# A helical minibinder against carotenoid 1,2-hydratase

The binder covered a largely hydrophobic surface of carotenoid 1,2-hydratase from Balneolaceae, where helices rich in aromatic residues lay beside a loop between two strands. All structures and effects on binding described here were computed, not measured, and may be mistaken.

Target sequence: MNVLSDFNKDARHTPRRSGGYEWWYFDGLSHDEKYGFVIIFYEGNPFSTRYNRALGDSKEPLPSAYPAISISIYEEGKPIYYSFTEFDEADCSFSEEHPHIQMGAHYMESHQEEDTLVYEITLAETLASGDQLDGTVKFESQYSESDLFSERSDDEQGHMWNLVQPRAHCKANLNISEPGEEERQIVFEGRGYHDHNNGNEPMCNEFIDWYWGRIHFDYATLVYYVMNHHEGERHCAWLLSDDNSTVIETFDEVSLADKGWTLFGLKAARKVGLRSERGEVQVQHSRVLDNGPFYQRYQSDAFLRLADEEIVEKKQGICEYIYPNRIYSRIFWPFVDMRIRYKKEKPHWVQRSKRLYRWTW

Starting binder, 86 residues: KKLRLLDVSDDDLEGINEDADDDVDFDEMDEVYDEITKQLSKSQLKKAKKKFKKLVKFFKKEAGGDDNLSSAQIARLQVMVLLAMR

Predicted complex (target, then binder):
């Protein structure tokens, strides 16, 4: 796995291989932690049962044929909107020169204004139920030319993790329209996180499972990735300065505790402990935002203590557990097909009912 | 209260951890169940039962004899299986 922090490498990755994947991840929490969102653009949607069926049938499918977007909106730790749409590639474009994506009526664009890095996302989605989402999300962060992380790479052909905006100011203006109901407007300011991931082969080839999380403390940004590789356990865990320019602390010890069963029979830790000589963070997966056959997403509570700085903070963040082998297990594909809207096909019967589709969340 | 949406035997559910039902909204679950049964044939319900039994066996195998899903998770999983039918 290769770790970097570089806006100039946030464009679409080339070359592309069959079984490869790429996504641009954006999340935000309001300052009062009441509202949140996760928006992910995919090219080579790794969760697509169509892509994975073609792989299993030895058809050598290309990731460019499986562009998708998932959108989740949360209120008080509960989903209030969800969509996951896989588009025809003819309706999408991904720039190889700079970060710019068009996907149906959705788009993401970026630019640099002096020392400020700006991302703007426009959303326009219509569910098979008739529900609609439209609106905008804007991320602003300080820009730095220097890569935060070591030039050392364990594997240039492995998974790439690019922390483009570990901490950003976030503005959201989102509208949810439901047939027969009043429009719901969600407007807030908060803190956001943006990263970019890609790989040239199915994720289960490199990873057994992983824990990821980010928390915006007032003092610093926590970002971690606790990975169980086929070749051994590895982790990355840092406090990053609020201008994204400096690693303040590296946590060299990790603990996973309080394991419990998920809805789909995964055994996942409910506590992640991160420690250094000078401090610790305890992350507790207090609120499950989303469940799937191969993952959970949380709005977690996190406690930071740095003895030398006399810092004690409690904040919430977005965290995930992922078990990628289940992505390729056909026993779970019917559950995935309830959630993913394949635009080239008729919607799943559940997706045409607001009540039934909401149950899948 | 235990929710039995599918006709499965006690042997199929052996080893399933039993928890309090206070985190399950049974009124909402009954409403979803009623909507589902309007949409599925007798044959599709039979397939859902088989699918659910396969999933429970899969989870028991992965658990290796440990506790696994709670009664609330089992109830929700049964509804999820019914929803997944075509």
């Amino acid at each position: 796995m290769n770790v970097l922090s570089d806006f100039n490498k946030d464009a679409r990755h080339t070359p592309r291989r069959s079984g490869g994947y790429e996504w641009w991840y954006f999340d935000g929490l309001s300052h009062d932690e009441k509202y949140g969102f996760v928006i992910i653009f995919y090219e080579g949607n790794p969760f697509s049962t169509r892509y994975n069926r073609a792989l299993g049938d030895s058809k050598e499918p290309l990731p460019s044929a499986y562009p998708a977007i998932s959108i989740s909106i949360y209120e008080e730790g509960k989903p209030i909107y969800y969509s996951f749409t896989e588009f025809d590639e003819a309706d999408c474009s991904f720039s190889e020169e700079h970060p710019h994506i068009q996907m149906g009526a959705h788009y993401m664009e970026s630019h640099q204004e002096e020392d400020t890095l700006v991302y703007e996302i426009t959303l326009a989605e219509t569910l098979a139920s008739g529900d609609q989402l439209d609106g905008t999300v804007k991320f602003e962060s300080q820009y730095s030319e220097s890569d935060l992380f070591s030039e050392r790479s364990d594997d240039e052909q492995g998974h790439m993790w690019n922390l483009v905006q570990p901490r950003a100011h976030c503005k959201a203006n989102l509208n949810i329209s439901e047939p027969g109901e009043e429009e719901r407007q969600i407007v807030f300011e908060g803190r956001g996180y943006h990263d970019h991931n890609n790989g040239n082969e199915p994720m289960c080839n490199e990873f057994i499972d992983w824990y990821w999380g980010r928390i915006h403390f007032d003092y610093a940004t926590l970002v971690y990735y606790v990975m169980n590789h086929h070749e051994g356990e590895r982790h990355c865990a840092w406090l990053l300065s609020d201008d994204n320019s400096t690693v303040i602390e590296t946590f060299d010890e990790v603990s996973l505790a309080d394991k419990g069963w998920t809805l789909f029979g995964l055994k996942a830790a409910r506590k992640v402990g991160l420690r250094s000589e000078r401090g610790e963070v305890q992350v507790q997966h207090s609120r499950v935002l989303d469940n799937g056959p191969f993952y959970q997403r949380y709005q977690s509570d996190a406690f930071l203590r740095l003895a030398d700085e006399e810092i004690v903070e409690k904040k919430q963040g977005i965290c995930e557990y992922i078990y990628p082998n289940r992505i390729y297990s056909r026993i779970f594909w019917p559950f995935v097909d309830m959630r993913i809207r394949y635009k080239k096909e008729k919607p799943h019967w559940v997706q045409r009912s607001k009540r039934l589709y909401r149950w899948t969340w | 209260k235990k929710l039995r949406l599918l006709d499965v035997s006690d042997d199929d559910l052996e080893g399933i951890n039993e928890d309090a039902d206070d985190d399950v909204d049974f009124d909402e679950m009954d409403e979803v169940y009623d909507e589902i049964t309007k949409q599925l044939s007798k044959s599709q319900l039979k397939k859902a039962k088989k699918k659910f039994k396969k999933l429970v066996k899969f989870f028991k195998k992965e658990a290796g004899g440990d506790d696994n899903l709670s009664s609330a998770q089992i109830a929700r999983l049964q509804v999820m299986v019914l929803l997944a039918m075509r």

Binder helix 1 lay against target W349, R355 and W359, while helix 2 reached from target I331 and F332 to W261. Helix 3 ran from the target's L263 and F264 loop across F335 and M338 to W349.

## The hydrophobic patch and helix 2

The first mutant, L83->S, changed a helix 3 leucine that rested against target M338, V350, L356 and W359 and made a backbone hydrogen bond to W349. It ranked worse than the start. No reliable pose emerged, but serine was probably too small and polar for these nonpolar neighbours.

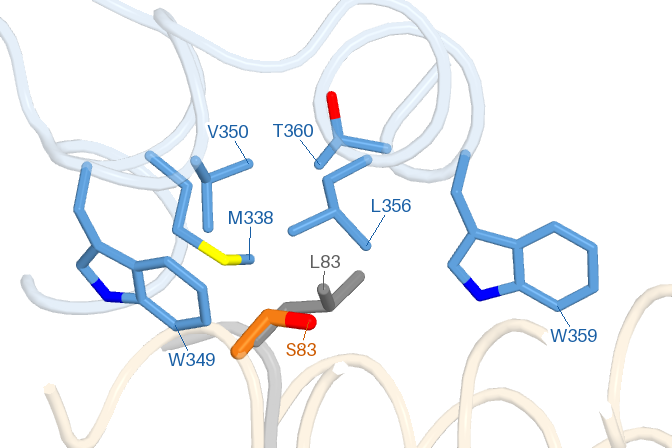
Binder L83->S near target M338, V350, L356 and W359, with the old side chain gray, the new one orange and target residues blue. Each close-up shows one of several predicted models, with close polar atoms joined by dashes; only those that persist from model to model count as bonds in the text.

In helix 2, A63->R replaced an alanine touching target W261. Predicted binding was stronger, and this became the best design so far. The arginine had the same partner, and its long side chain may have covered more of the indole ring.

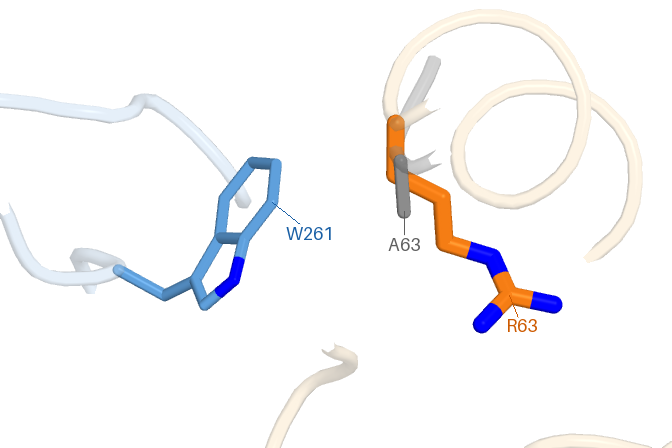
Binder A63->R beside target W261.

F58->D, also in helix 2, exchanged a phenylalanine lying against target I331 and F332. The mutant ranked far worse than the best design so far and could not be placed with confidence. Putting a charge where an aromatic ring had covered hydrophobic side chains was the likely cost.

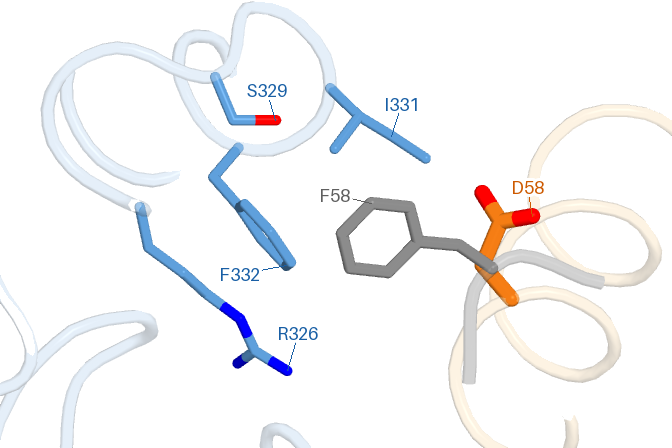
Binder F58->D with target R326, S329, I331 and F332.

## The edges at W359 and W261

Binder E28, in helix 1, leaned on target W359 before the replacement E28->P. Predicted binding was about the same, and glutamate was kept. Proline only grazed W359, which suggested that this particular contact contributed little.

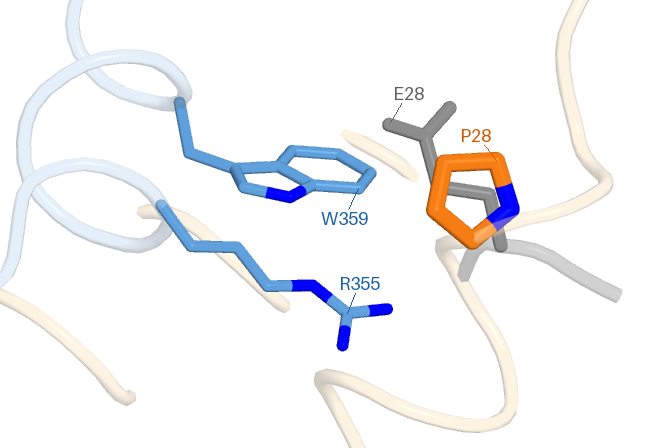
Binder E28->P near target R355 and W359.

N68->W altered a binder loop residue that only brushed target W261. It ranked worse. Tryptophan made no closer contact, and binder Q73 lost its hydrogen bond to the W261 backbone, so the bulky ring may have disturbed its surroundings without adding useful packing.

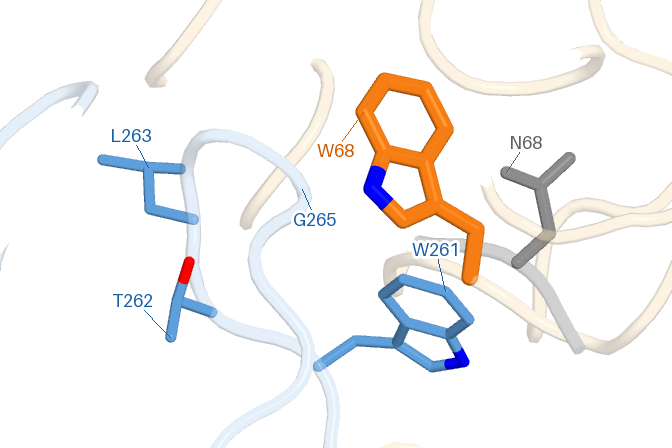
Binder N68->W with target W261, T262, L263 and G265.

## Helix 3 and the loop before it

Near the end of helix 3, A84->F replaced an alanine set against target P334, F335 and M338. Predicted binding weakened. Phenylalanine kept those partners and binder M80 gained target F264, but binder Q39 lost target W349, and binder K51 lost its packing and hydrogen bond with target I331. The large ring probably shifted the binder on the surface.

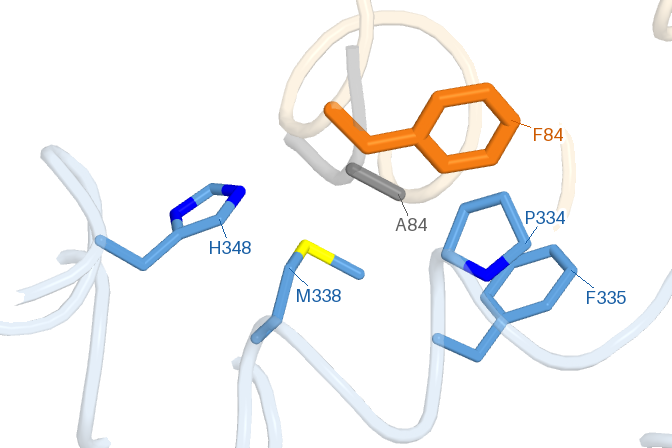
Binder A84->F among target P334, F335, M338 and H348.

Q73->V removed a helix 3 glutamine that hydrogen-bonded to the backbone of target W261. The result ranked worse than the best design so far. There was no dependable pose to inspect, though the inability of valine's side chain to form hydrogen bonds was a plausible cause.

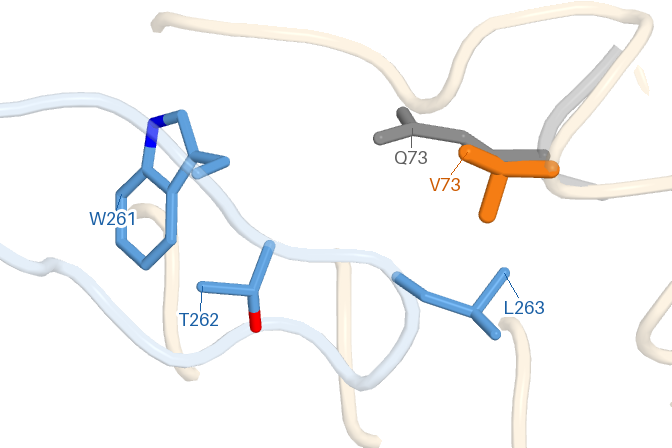
Binder Q73->V beside target W261, T262 and L263.

In the preceding loop, L69->E changed a leucine in light contact with target W261, T262, L263 and G265. This mutant had weaker predicted binding. Glutamate found no lasting partner on the target, perhaps because its charge favored water over that fairly nonpolar edge.

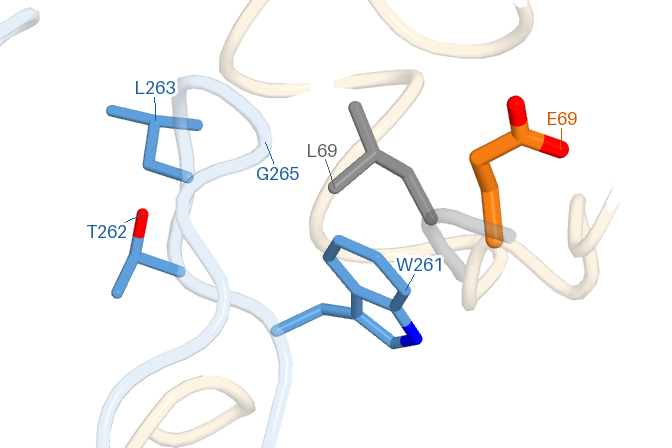
Binder L69->E near target W261, T262, L263 and G265.

L77->V shortened a helix 3 side chain that sat on target F264. It ranked worse. Valine still reached F264, and binder R76 gained packing and a hydrogen bond with target W359, while binder Q39 left target W349. These mixed changes did not clearly explain the result.

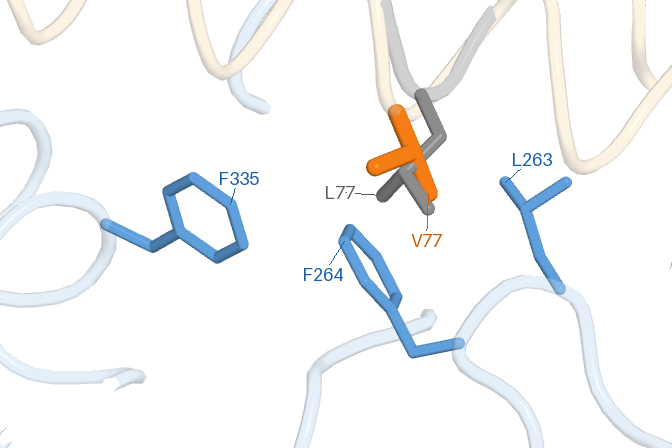
Binder L77->V with target L263, F264 and F335.

L83->E returned to the binder leucine nestled among target M338, V350, L356 and W359. Predicted binding was far weaker, and no trustworthy pose was obtained. As with serine, hydrophobic packing was presumably lost, here with the added penalty of burying a carboxylate.

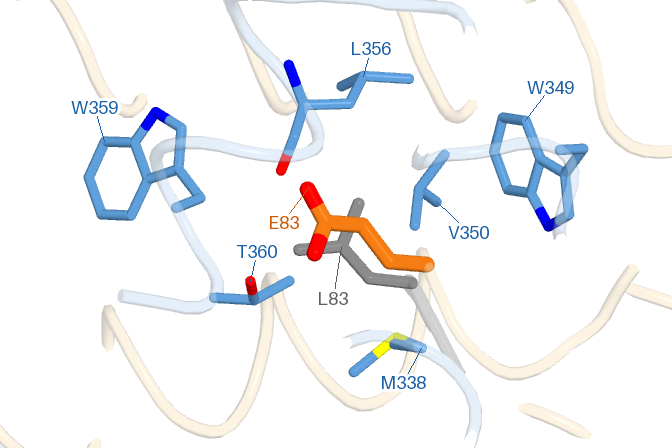
Binder L83->E among target M338, W349, V350, L356 and W359.

With N68->E, the loop asparagine that skimmed target W261 became acidic. The ranking hardly moved, and the replacement was not carried forward. Glutamate stayed just as marginal, though binder F59 picked up target R326. This position seemed to tolerate charge more readily than tryptophan's bulk.

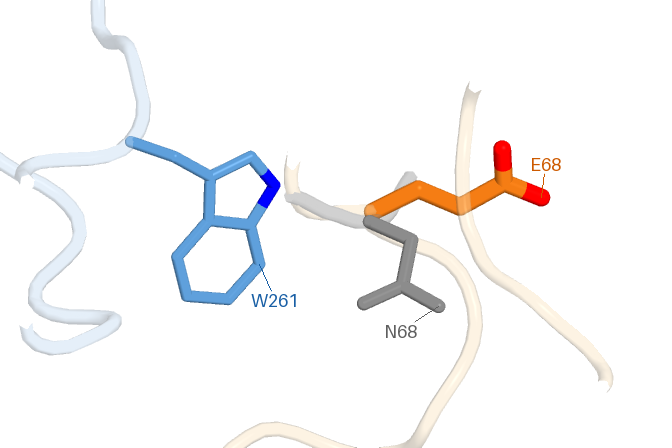
Binder N68->E beside target W261.

Q73->S put a small hydroxyl side chain in place of the glutamine bonded to the target's W261 backbone. Predicted binding was essentially unchanged, so glutamine stayed. Serine touched target L263 and hydrogen-bonded to its backbone. Elsewhere the binder gained contacts with target L263, R326 and L356 and lost others with I331 and W349. Set beside valine, this suggested that a hydrogen bond to this stretch of backbone mattered more than the exact partner.

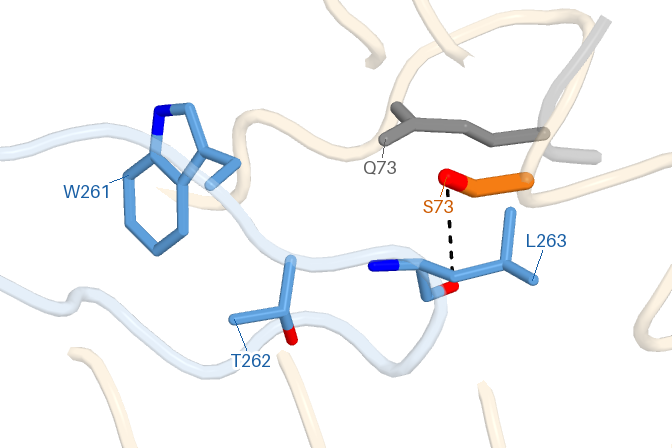
Binder Q73->S with target W261, T262 and L263.

## Across the three-helix face

The mutant V24->I/F59->K/L83->M combined replacements in a loop and in helices 2 and 3. Binder V24 had no consistent target contact, F59 lay against target F264, G265 and F332, and L83 occupied its hydrophobic site. The combination ranked worse.

I24 remained off the target. K59 kept F264 and G265 and hydrogen-bonded to the target's L263 backbone but left F332, while M83 traded packing on target W359 for W349. Binder K51 and F58 lost target I331, although binder V32, I36 and M80 gained contacts. Poorer coverage of I331 and F332 may have mattered, but no single replacement could be blamed.

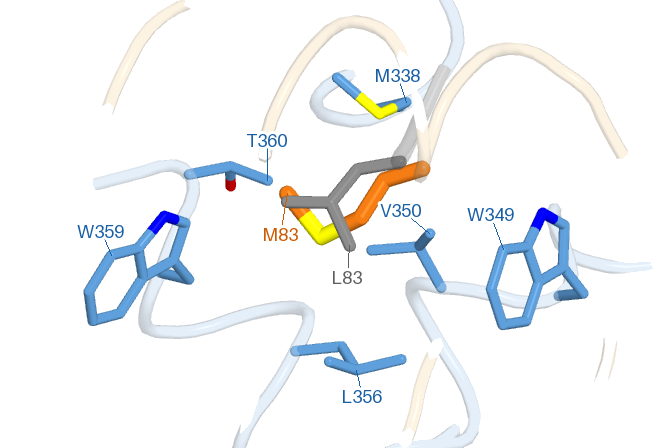
Binder L83->M among target M338, W349, V350, L356 and W359.

A84->T modestly enlarged the helix 3 alanine facing target P334, F335 and M338. It ranked better and joined R63 in the best design so far. Threonine kept the same partners, while binder K51 lost its hold on target I331. The contacts did not explain the gain, though threonine may have filled a space too tight for phenylalanine.

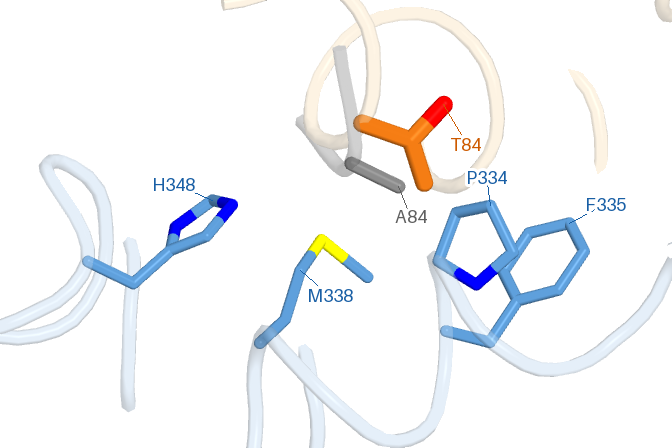
Binder A84->T with target P334, F335, M338 and H348.

On helix 2, K54->L replaced a lysine that scarcely reached target I331. Predicted binding stayed level, and lysine was retained. Leucine made no persistent contact, so its hydrophobic surface apparently had nothing on the target to cover.

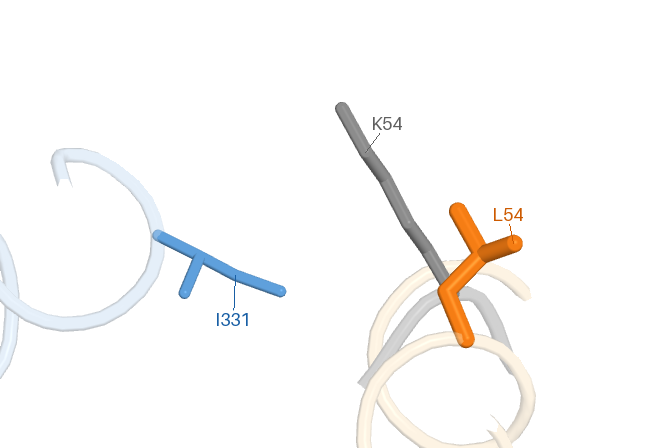
Binder K54->L near target I331.

I36->V/F59->L/R76->H changed a residue in each helix. Binder I36 had touched target L356, F59 had touched F264, G265 and F332, and R76 had touched L263. Predicted binding was stronger than for the best design so far, and all three replacements were kept.

V36 met target W349 as well as L356, L59 retained only F332, and H76 lay against L263, F264 and W359. Binder Q73 moved its hydrogen bond from the target's W261 backbone to that of T262 and also touched L263, while binder M80 exchanged target T360 for W359. Wider packing by valine and histidine may have helped, with leucine keeping position 59 nonpolar, but none was tested alone.

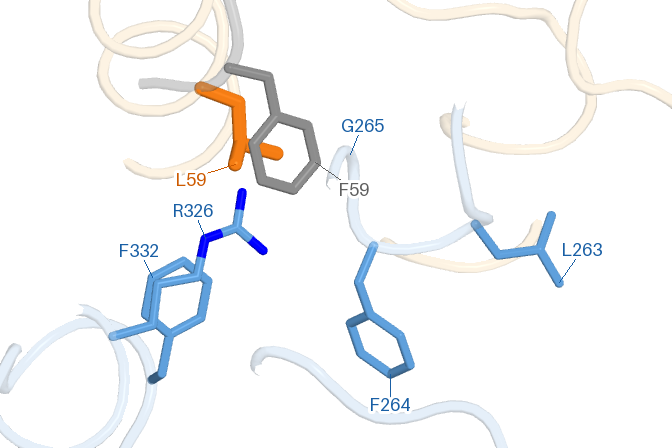
Binder F59->L with target L263, F264, G265, R326 and F332.

## The interface as a whole

The best design overall carried I36->V/F59->L/A63->R/R76->H/A84->T. It ranked far better than the start, and its interface was predicted with confidence.

Final binder: KKLRLLDVSDDDLEGINEDADDDVDFDEMDEVYDEVTKQLSKSQLKKAKKKFKKLVKFLKKERGGDDNLSSAQIAHLQVMVLLTMR

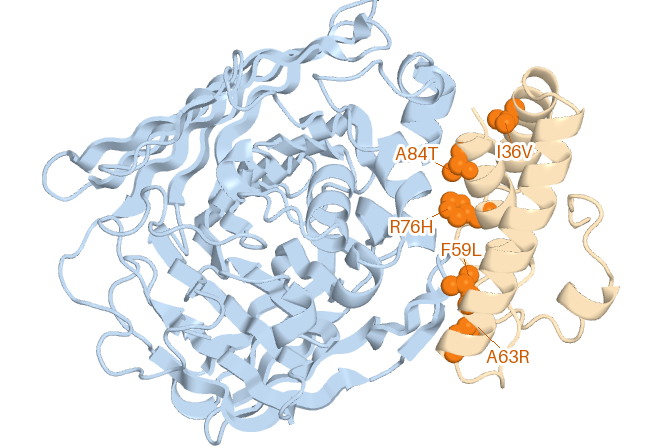
The final complex, with the target pale blue, the binder pale orange and side chains that differ from the start as orange spheres.

The predictions favored a hydrophobic centre, with binder L83 among target M338, V350, L356 and W359, F58 on target I331 and F332, and leucine over valine at 77 against target F264. They also preferred threonine at binder position 84 and arginine at 63, beside target W261. Position 73 suited glutamine or serine, each able to hydrogen-bond to the target backbone. Binder V36, L59 and H76 were favored as a set. The packing of binder M80 and the salt bridges from binder E31 and E35 to target R355, and from E62 to target R326, were present in the final model but untested.

The predictions disfavored acidic residues at binder positions 58, 69 and 83, serine at 83, valine at 73, and bulky aromatic rings at 68 and 84.